# Mutating a nanobody against Gemella TraF

The target was the conjugal transfer protein TraF from Gemella, or possibly one domain of it: MSFFDYIKDFPLITSEQAEEKINKKEELVLFVGKATCSFCLIFAPKLYSVAKKEGITVHFVNSEDFSDSTLSAFRTKYKIKTVPGLLVARNGETKVVCDSSLSEEDITNFIK

The starting binder was a 112-residue nanobody (VHH): EVQLVESGGGLVQAGGSLRLSCVASGITEGLYFMAWYRQPPGNERDWVATIMGSSTYYADSVKGRFTVSRDNAKNTLYLQMNSLEPEDTATYYCWDFRRRIWGQGTLVTVSS

Folding the sequences together gives this model.
């Protein structure tokens, strides 16, 4: 399977839409990544597997989307310094990890 | 409502060429993030090619033979398929990542 197979099942949103979800205190599991990043190619299959096993909806923000004008500000605000980035939001509180080496168990524990 | 309609499929001999079209209707934006998939008889849909902005990506099995392109003035995605092989026989579908919709497919049969 390719990177595009994994992210096809992740609803694509803009950084503005992601921030709106956080501000409305919605639960959000967000993958920030891009197809040209080898670490994202390593991370995406593991995240996909966890999402399927746990019945979790993962949203995707394309870090290569040059039309997403708020992307840089969003990444700075939420401390998404590198890709792959995994952000979890609950009740307006967020946590972020940028580490492609996480195991599926690590990813599961981070999301939960 | 947005719809995707593929055309240009047919019967072609090995070594031949075809150009597929995917016309989007009901859109007010261009075709930013699109892919071609194919479903060989009796198999699952396989990723073929992606266009995202000005960047293009290809499955290893089609690199150098297939070219994805887009004409935003016509809201049309293209797949130029050269040096066709019997293994390329499939129903070809376009996919819109933003809207998360499929076309209805166009059948390509490559005879030896």
């Amino acid at each position: 399977m390719s990177f595009f197979d994994y992210i096809k099942d992740f609803p694509l949103i803009t950084s503005e839409q992601a921030e709106e979800k956080i501000n409305k205190k919605e639960e959000l599991v967000l993958f920030v990544g891009k197809a040209t990043c080898s670490f994202c190619l390593i991370f995406a299959p593991k995240l996909y597997s966890v999402a399927k096993k746990e019945g979790i909806t993962v949203h995707f923000v394309n870090s290569e989307d040059f039309s997403d004008s708020t992307l840089s500000a969003f990444r700075t605000k939420y401390k998404i310094k590198t890709v792959p980035g995994l952000l979890v939001a609950r009740n307006g509180e967020t946590k972020v990890v940028c580490d492609s080496s996480l195991s599926e168990e690590d990813i599961t524990n981070f999301i939960k | 409502e947005v719809q995707l309609v593929e055309s240009g499929g047919g019967l072609v001999q090995a070594g031949g060429s075809l150009r597929l079209s995917c016309v989007a209707s009901g859109i007010t934006e261009g075709l930013y993030f699109m892919a071609w998939y194919r479903q060989p008889p009796g198999n699952e849909r396989d990723w073929v090619a992606t266009i995202m902005g000005s960047s293009t990506y290809y499955a290893d099995s089609v690199k150098g033979r297939f070219t994805v392109s887009r004409d935003n003035a016509k809201n049309t995605l293209y797949l130029q398929m050269n040096s066709l092989e019997p293994e390329d026989t499939a129903t070809y579908y376009c996919w819109d990542f933003r809207r998360r919709i499929w076309g209805q497919g166009t059948l390509v049969t490559v005879s030896s």

Residues are numbered sequentially along each chain, without an antibody numbering scheme. All structures and binding effects here were calculated, and only experiments could confirm them.

The site centered on a helical stretch of TraF carrying Phe4, Asp5, Ile7 and Lys8, flanked by loop residues including Pro11, Leu12, Ala35, Thr36, Glu64 and Asp65. The nanobody met it with all three CDR loops and the framework residues Tyr37, Trp47 and Trp102. Each variant was made from, and compared with, the best design so far, called the parent sequence.

## 1. Phe97 to Pro

Mutating Phe97 to Pro in CDR3 was predicted to weaken binding greatly. The phenylalanine had rested against TraF's Phe4, Ile7 and Lys8, and the variant could not be placed reliably on the target. Proline lacks the aromatic ring and restricts the backbone, and either change could have been responsible.

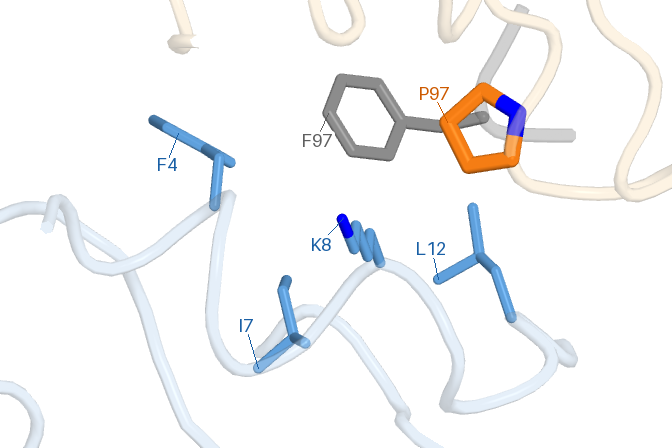
Phe97 to Pro beside TraF's Phe4, Ile7, Lys8 and Leu12, with the old side chain gray, the new one orange and target residues blue. In every panel, a dashed line is a polar contact in that particular model; the text follows the consensus of the predictions, so the two can differ.

## 2. Phe97 to Tyr and Arg98 to His

With Phe97 to Tyr and Arg98 to His, both in CDR3, predicted affinity was lower. Tyr97 kept TraF's Phe4 and Lys8 but lost Ile7, while His98 only grazed Leu12, where the arginine had packed. The nanobody's Arg100 gained a hydrogen bond to the Lys8 backbone, and its Tyr37 lost one to the Phe4 backbone. This variant alone could not separate the two mutations.

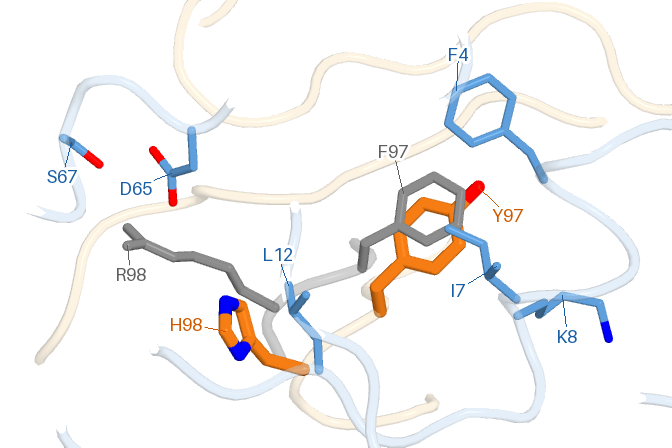
Phe97 to Tyr and Arg98 to His, with target residues including Phe4, Ile7, Lys8 and Leu12.

## 3. Tyr32 to Asn and Tyr57 to Phe

Combining Tyr32 to Asn in CDR1 with Tyr57 to Phe in CDR2 was expected to enhance affinity. Tyr32 had touched and hydrogen-bonded to TraF's Asp65, whereas Asn32 made no lasting contact. Phe57 retained the packing against Phe4, Ala35 and Thr36 but could not hydrogen-bond to Glu64. The lost contacts do not explain the gain, although exposed hydrogen bonds are often worth little because water competes for them. Both mutations entered the parent sequence.

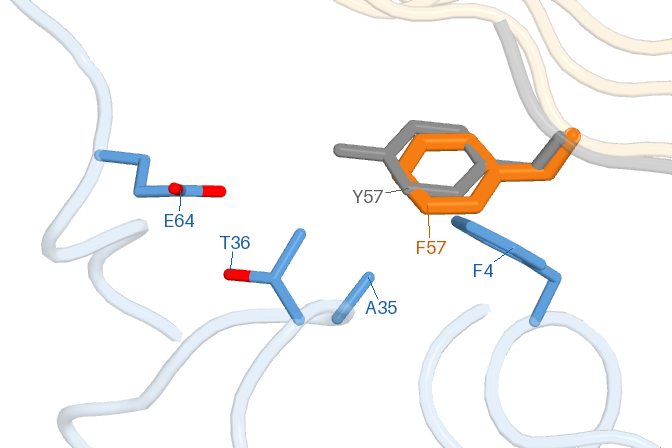
Tyr57 to Phe, with TraF's Phe4, Ala35, Thr36 and Glu64.

## 4. Phe97 to Tyr

On its own, Phe97 to Tyr was predicted to reduce affinity. The ring again lost TraF's Ile7, and the nanobody again gained Arg100's bond to the target backbone while losing Tyr37's. The added hydroxyl probably suited this largely nonpolar spot poorly.

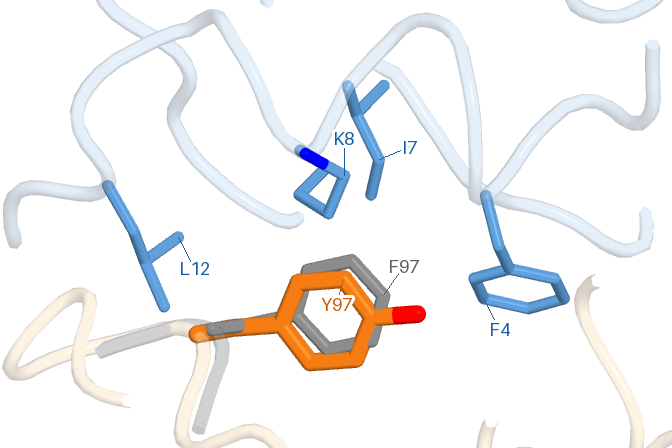
Phe97 to Tyr, with TraF's Phe4, Ile7, Lys8 and Leu12.

## 5. Phe97 to Val

The Phe97 to Val variant was predicted to bind much more weakly, and no dependable binding geometry emerged. Valine is hydrophobic but short, so reaching TraF's Phe4, Ile7 and Lys8 seemed to require size and shape as well as nonpolar character.

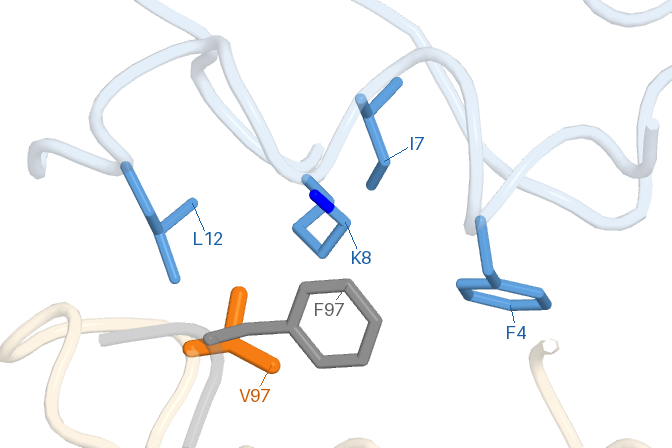
Phe97 to Val near Phe4, Ile7, Lys8 and Leu12 of the target.

## 6. Met52 to Phe

Changing Met52 to Phe in CDR2 raised predicted affinity. The methionine had only brushed TraF's Ala35, Asn62 and Glu64, but the ring settled against Phe4, Ile7, Phe60 and Asn62. Filling this mostly hydrophobic patch apparently outweighed the losses elsewhere: the nanobody's Phe33 left Phe4 and Ile7, and its Tyr37 lost the bond to the Phe4 backbone. Phe52 was carried forward.

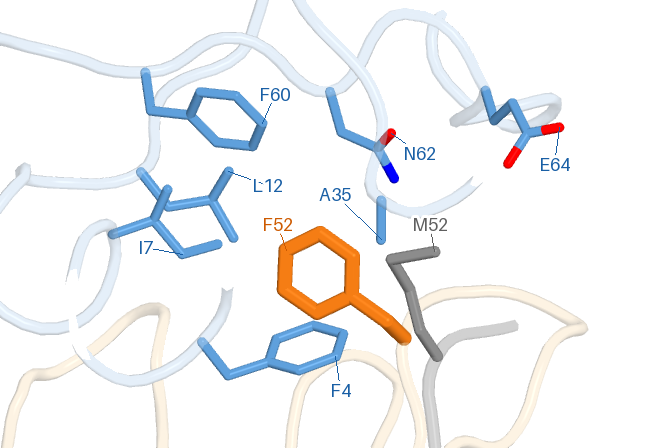
Met52 to Phe, with target residues including Phe4, Ile7, Phe60 and Asn62.

## 7. Phe57 to Tyr

Reverting Phe57 to Tyr was expected to reduce affinity. The hydrogen bond to TraF's Glu64 returned, but the contact with Thr36 disappeared, and the nanobody's Tyr37 bonded to the Phe4 backbone instead of Asp5. This isolated one mutation from variant 3 and showed that, at least alongside Phe52, the predictions preferred a ring without the hydroxyl.

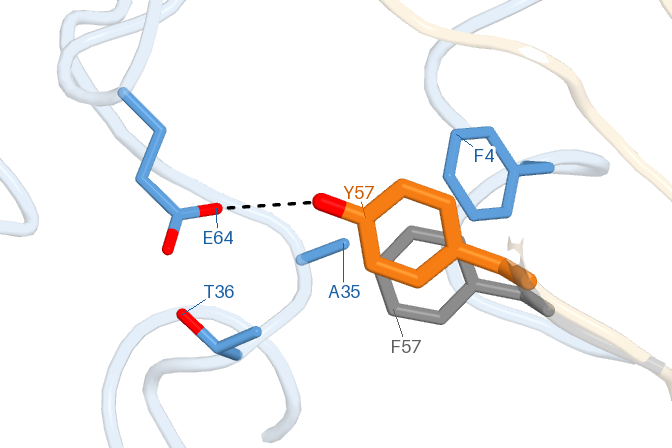
Phe57 to Tyr, with TraF's Phe4, Ala35, Thr36 and Glu64.

## 8. Thr50 to Ile

Predicted affinity was far lower after Thr50 to Ile in CDR2. Both side chains touched TraF's Phe4, so the clues lay elsewhere. The nanobody's Phe33 picked up Asn62 and Asp65, but its Tyr37 lost the bond to Asp5, and its Asp46 came close to that same negative charge. The bulkier isoleucine may have nudged the interface into a less favorable arrangement.

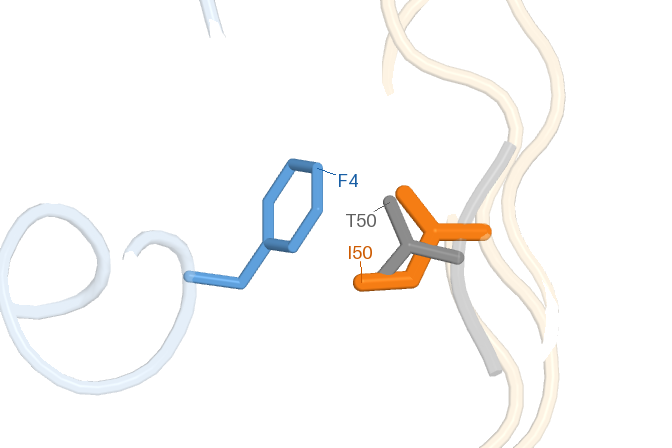
Thr50 to Ile beside TraF's Phe4.

## 9. Phe52 to Leu

The Phe52 to Leu variant was predicted to bind more weakly. Leucine gave up TraF's Phe4, Ile7 and Phe60 and scarcely reached Asn62, while the nanobody's Tyr37 switched from Asp5 to the Phe4 backbone. Like methionine, leucine seemed unable to cover the patch as a flat ring did.

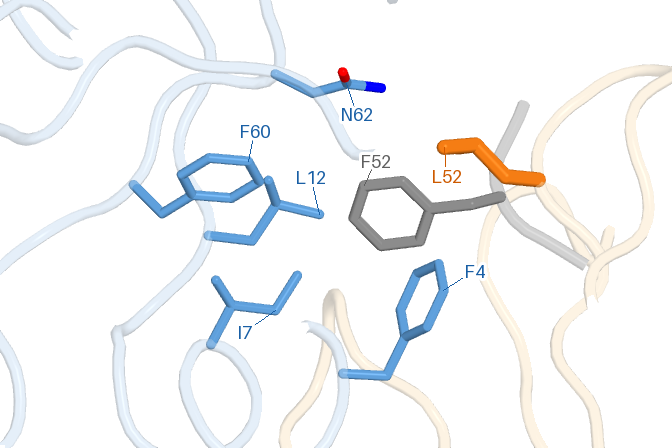
Phe52 to Leu, with TraF's Phe4, Ile7, Leu12, Phe60 and Asn62.

## 10. Phe33 to Trp and Phe97 to Tyr

Pairing Phe33 to Trp in CDR1 with Phe97 to Tyr lowered predicted affinity. Trp33 kept TraF's Leu12 and added Asp65. Tyr97 once more lost Ile7, and the nanobody's Arg100 bonded to the Lys8 backbone. Because Tyr97 had been unfavorable by itself, the tryptophan's own effect remained unknown.

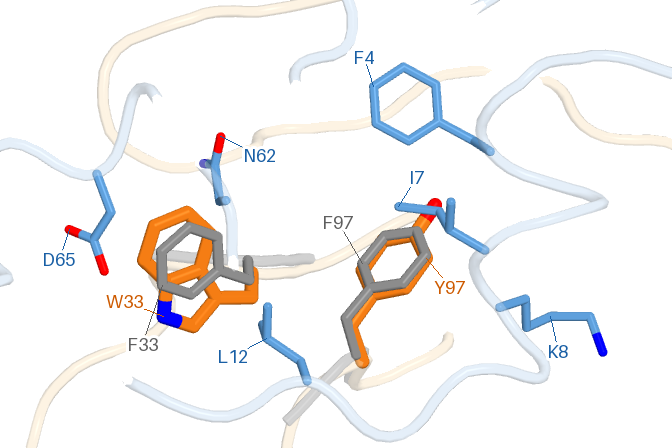
Phe33 to Trp and Phe97 to Tyr, with target residues including Phe4, Ile7, Lys8, Leu12 and Asp65.

## 11. Trp95 to Gln

Trp95 to Gln, in CDR3, was expected to reduce affinity sharply, and the model of the complex became unreliable. The tryptophan had lain against TraF's Lys8. An indole offers a broad surface for lysine's carbon chain and can attract its positive charge, which glutamine probably could not match.

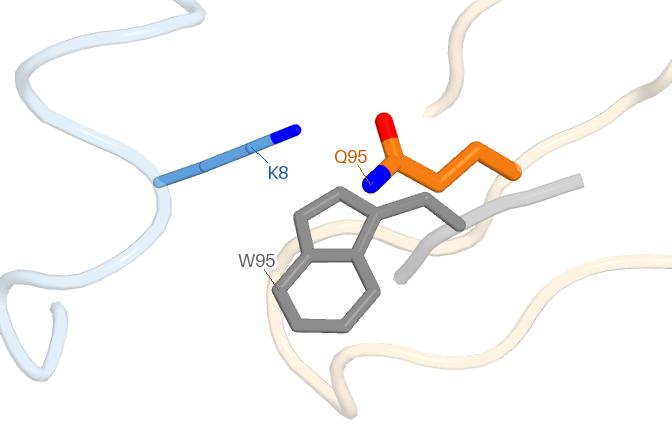
Trp95 to Gln beside TraF's Lys8.

## 12. Phe52 to Arg

With Phe52 to Arg, the nanobody was predicted to bind far more weakly. Arginine formed a salt bridge with TraF's Asp65 and a hydrogen bond to the Glu64 backbone, but abandoned Phe4, Ile7, Phe60 and Asn62. The nanobody's Phe33 regained Phe4, and its Tyr37 traded Asp5 for the Phe4 backbone. The new polar contacts apparently could not repay the lost hydrophobic packing.

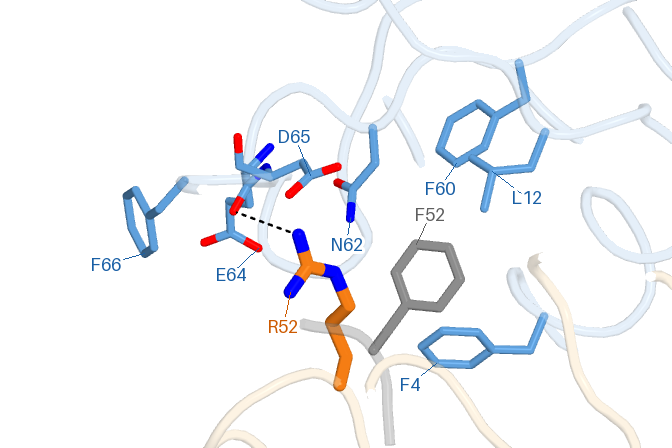
Phe52 to Arg, with target residues including Phe4, Phe60, Asn62, Glu64 and Asp65.

## 13. Phe52 to Gly and Phe97 to Gln

Together, Phe52 to Gly and Phe97 to Gln caused a large drop in predicted affinity and left the binding mode uncertain. Both rings had rested on TraF's Phe4 and Ile7, so removing them probably stripped much of the hydrophobic center from the interface. Their separate shares could not be determined.

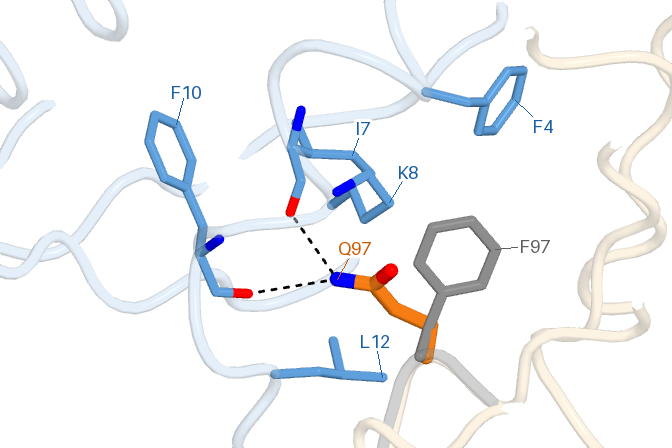
Phe97 to Gln, with TraF's Phe4, Ile7, Lys8, Phe10 and Leu12.

## 14. Phe52 to Trp

Enlarging Phe52 to Trp gave lower predicted affinity. Tryptophan kept all of the phenylalanine's partners on TraF, added Leu12 and hydrogen-bonded to Asn62. These contacts do not account for the decline, though the larger ring may have fitted with some strain.

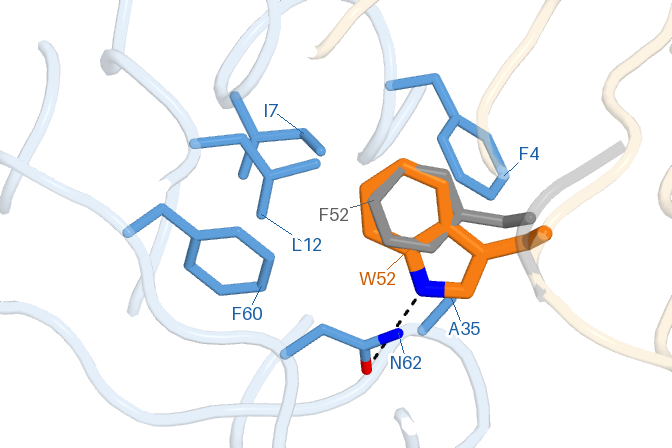
Phe52 to Trp, with target residues including Phe4, Ile7, Leu12, Phe60 and Asn62.

## 15. Arg100 to Asp

Arg100 to Asp, in CDR3, was expected to weaken binding greatly. Arginine had packed against TraF's Pro11, whereas aspartate made only glancing contact with Lys8 and Pro11. The nanobody's Phe33 gained a contact with Asp65. The shorter reach probably mattered, as might a negative charge near the target's Asp9.

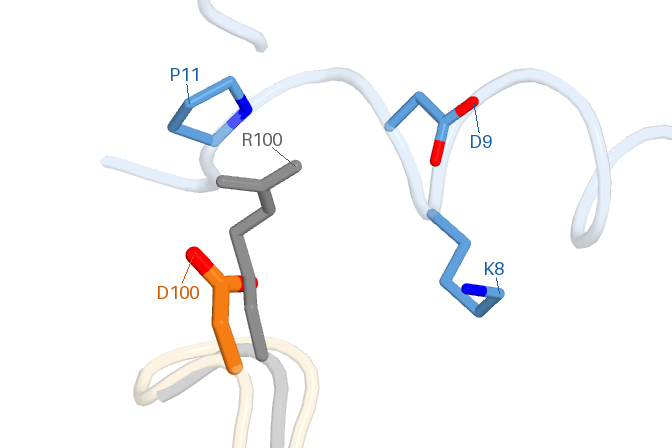
Arg100 to Asp, with TraF's Lys8, Asp9 and Pro11.

## 16. Ser55 to Phe

The Ser55 to Phe variant was predicted to bind more tightly. This CDR2 serine had made no consistent contact, but the ring reached TraF's Thr36, Glu64 and Phe66. It likely helped by burying additional surface at the edge of the site, and the mutation was kept.

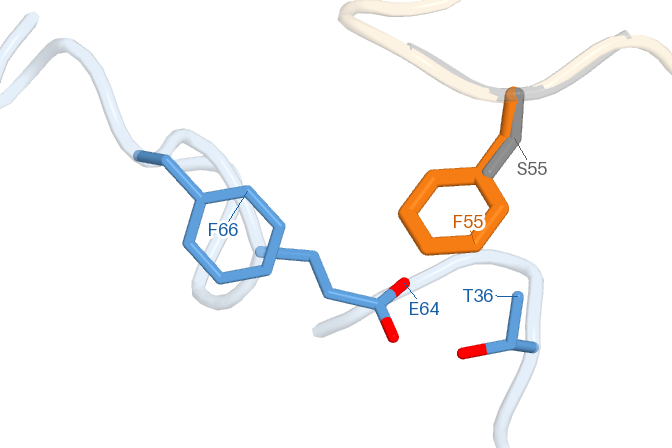
Ser55 to Phe, with TraF's Thr36, Glu64 and Phe66.

## What the predictions favor against TraF

The best design combined Tyr32 to Asn, Met52 to Phe, Ser55 to Phe and Tyr57 to Phe. Its predicted affinity was far higher than that of the starting nanobody, and its interface was modelled with confidence.

Final sequence: EVQLVESGGGLVQAGGSLRLSCVASGITEGLNFMAWYRQPPGNERDWVATIFGSFTFYADSVKGRFTVSRDNAKNTLYLQMNSLEPEDTATYYCWDFRRRIWGQGTLVTVSS

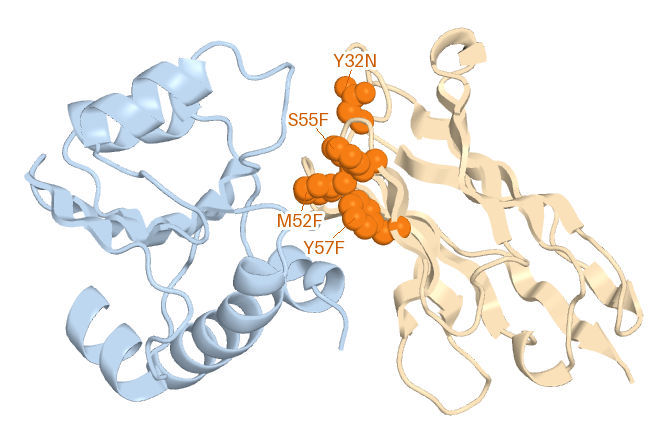
The final complex, with TraF pale blue, the nanobody pale orange and side chains that differ from the start as orange spheres.

The predictions favored aromatic packing around TraF's Phe4 and Lys8. Phenylalanine did best among the residues tried at nanobody position 52, facing Phe4, Ile7, Leu12, Phe60 and Asn62; at 57, facing Phe4, Ala35 and Thr36; and at 97, facing Phe4 and Lys8. Another at 55 extended the interface to Phe66.

The nanobody's Trp95 on Lys8, small Thr50 on Phe4 and long Arg100 on Pro11 each appeared important, though only one alternative was tried for each. Its Tyr37, Trp47 and Trp102 provided framework contacts but were never mutated, and the effect of Asn32 was never isolated.

The predictions argued against hydroxyls on the rings at 57 and 97, smaller side chains at 52, 95 and 97, tryptophan at 52, isoleucine at 50 and aspartate at 100. They also disfavored trading close nonpolar packing for hydrogen bonds or salt bridges with TraF's Glu64 and Asp65.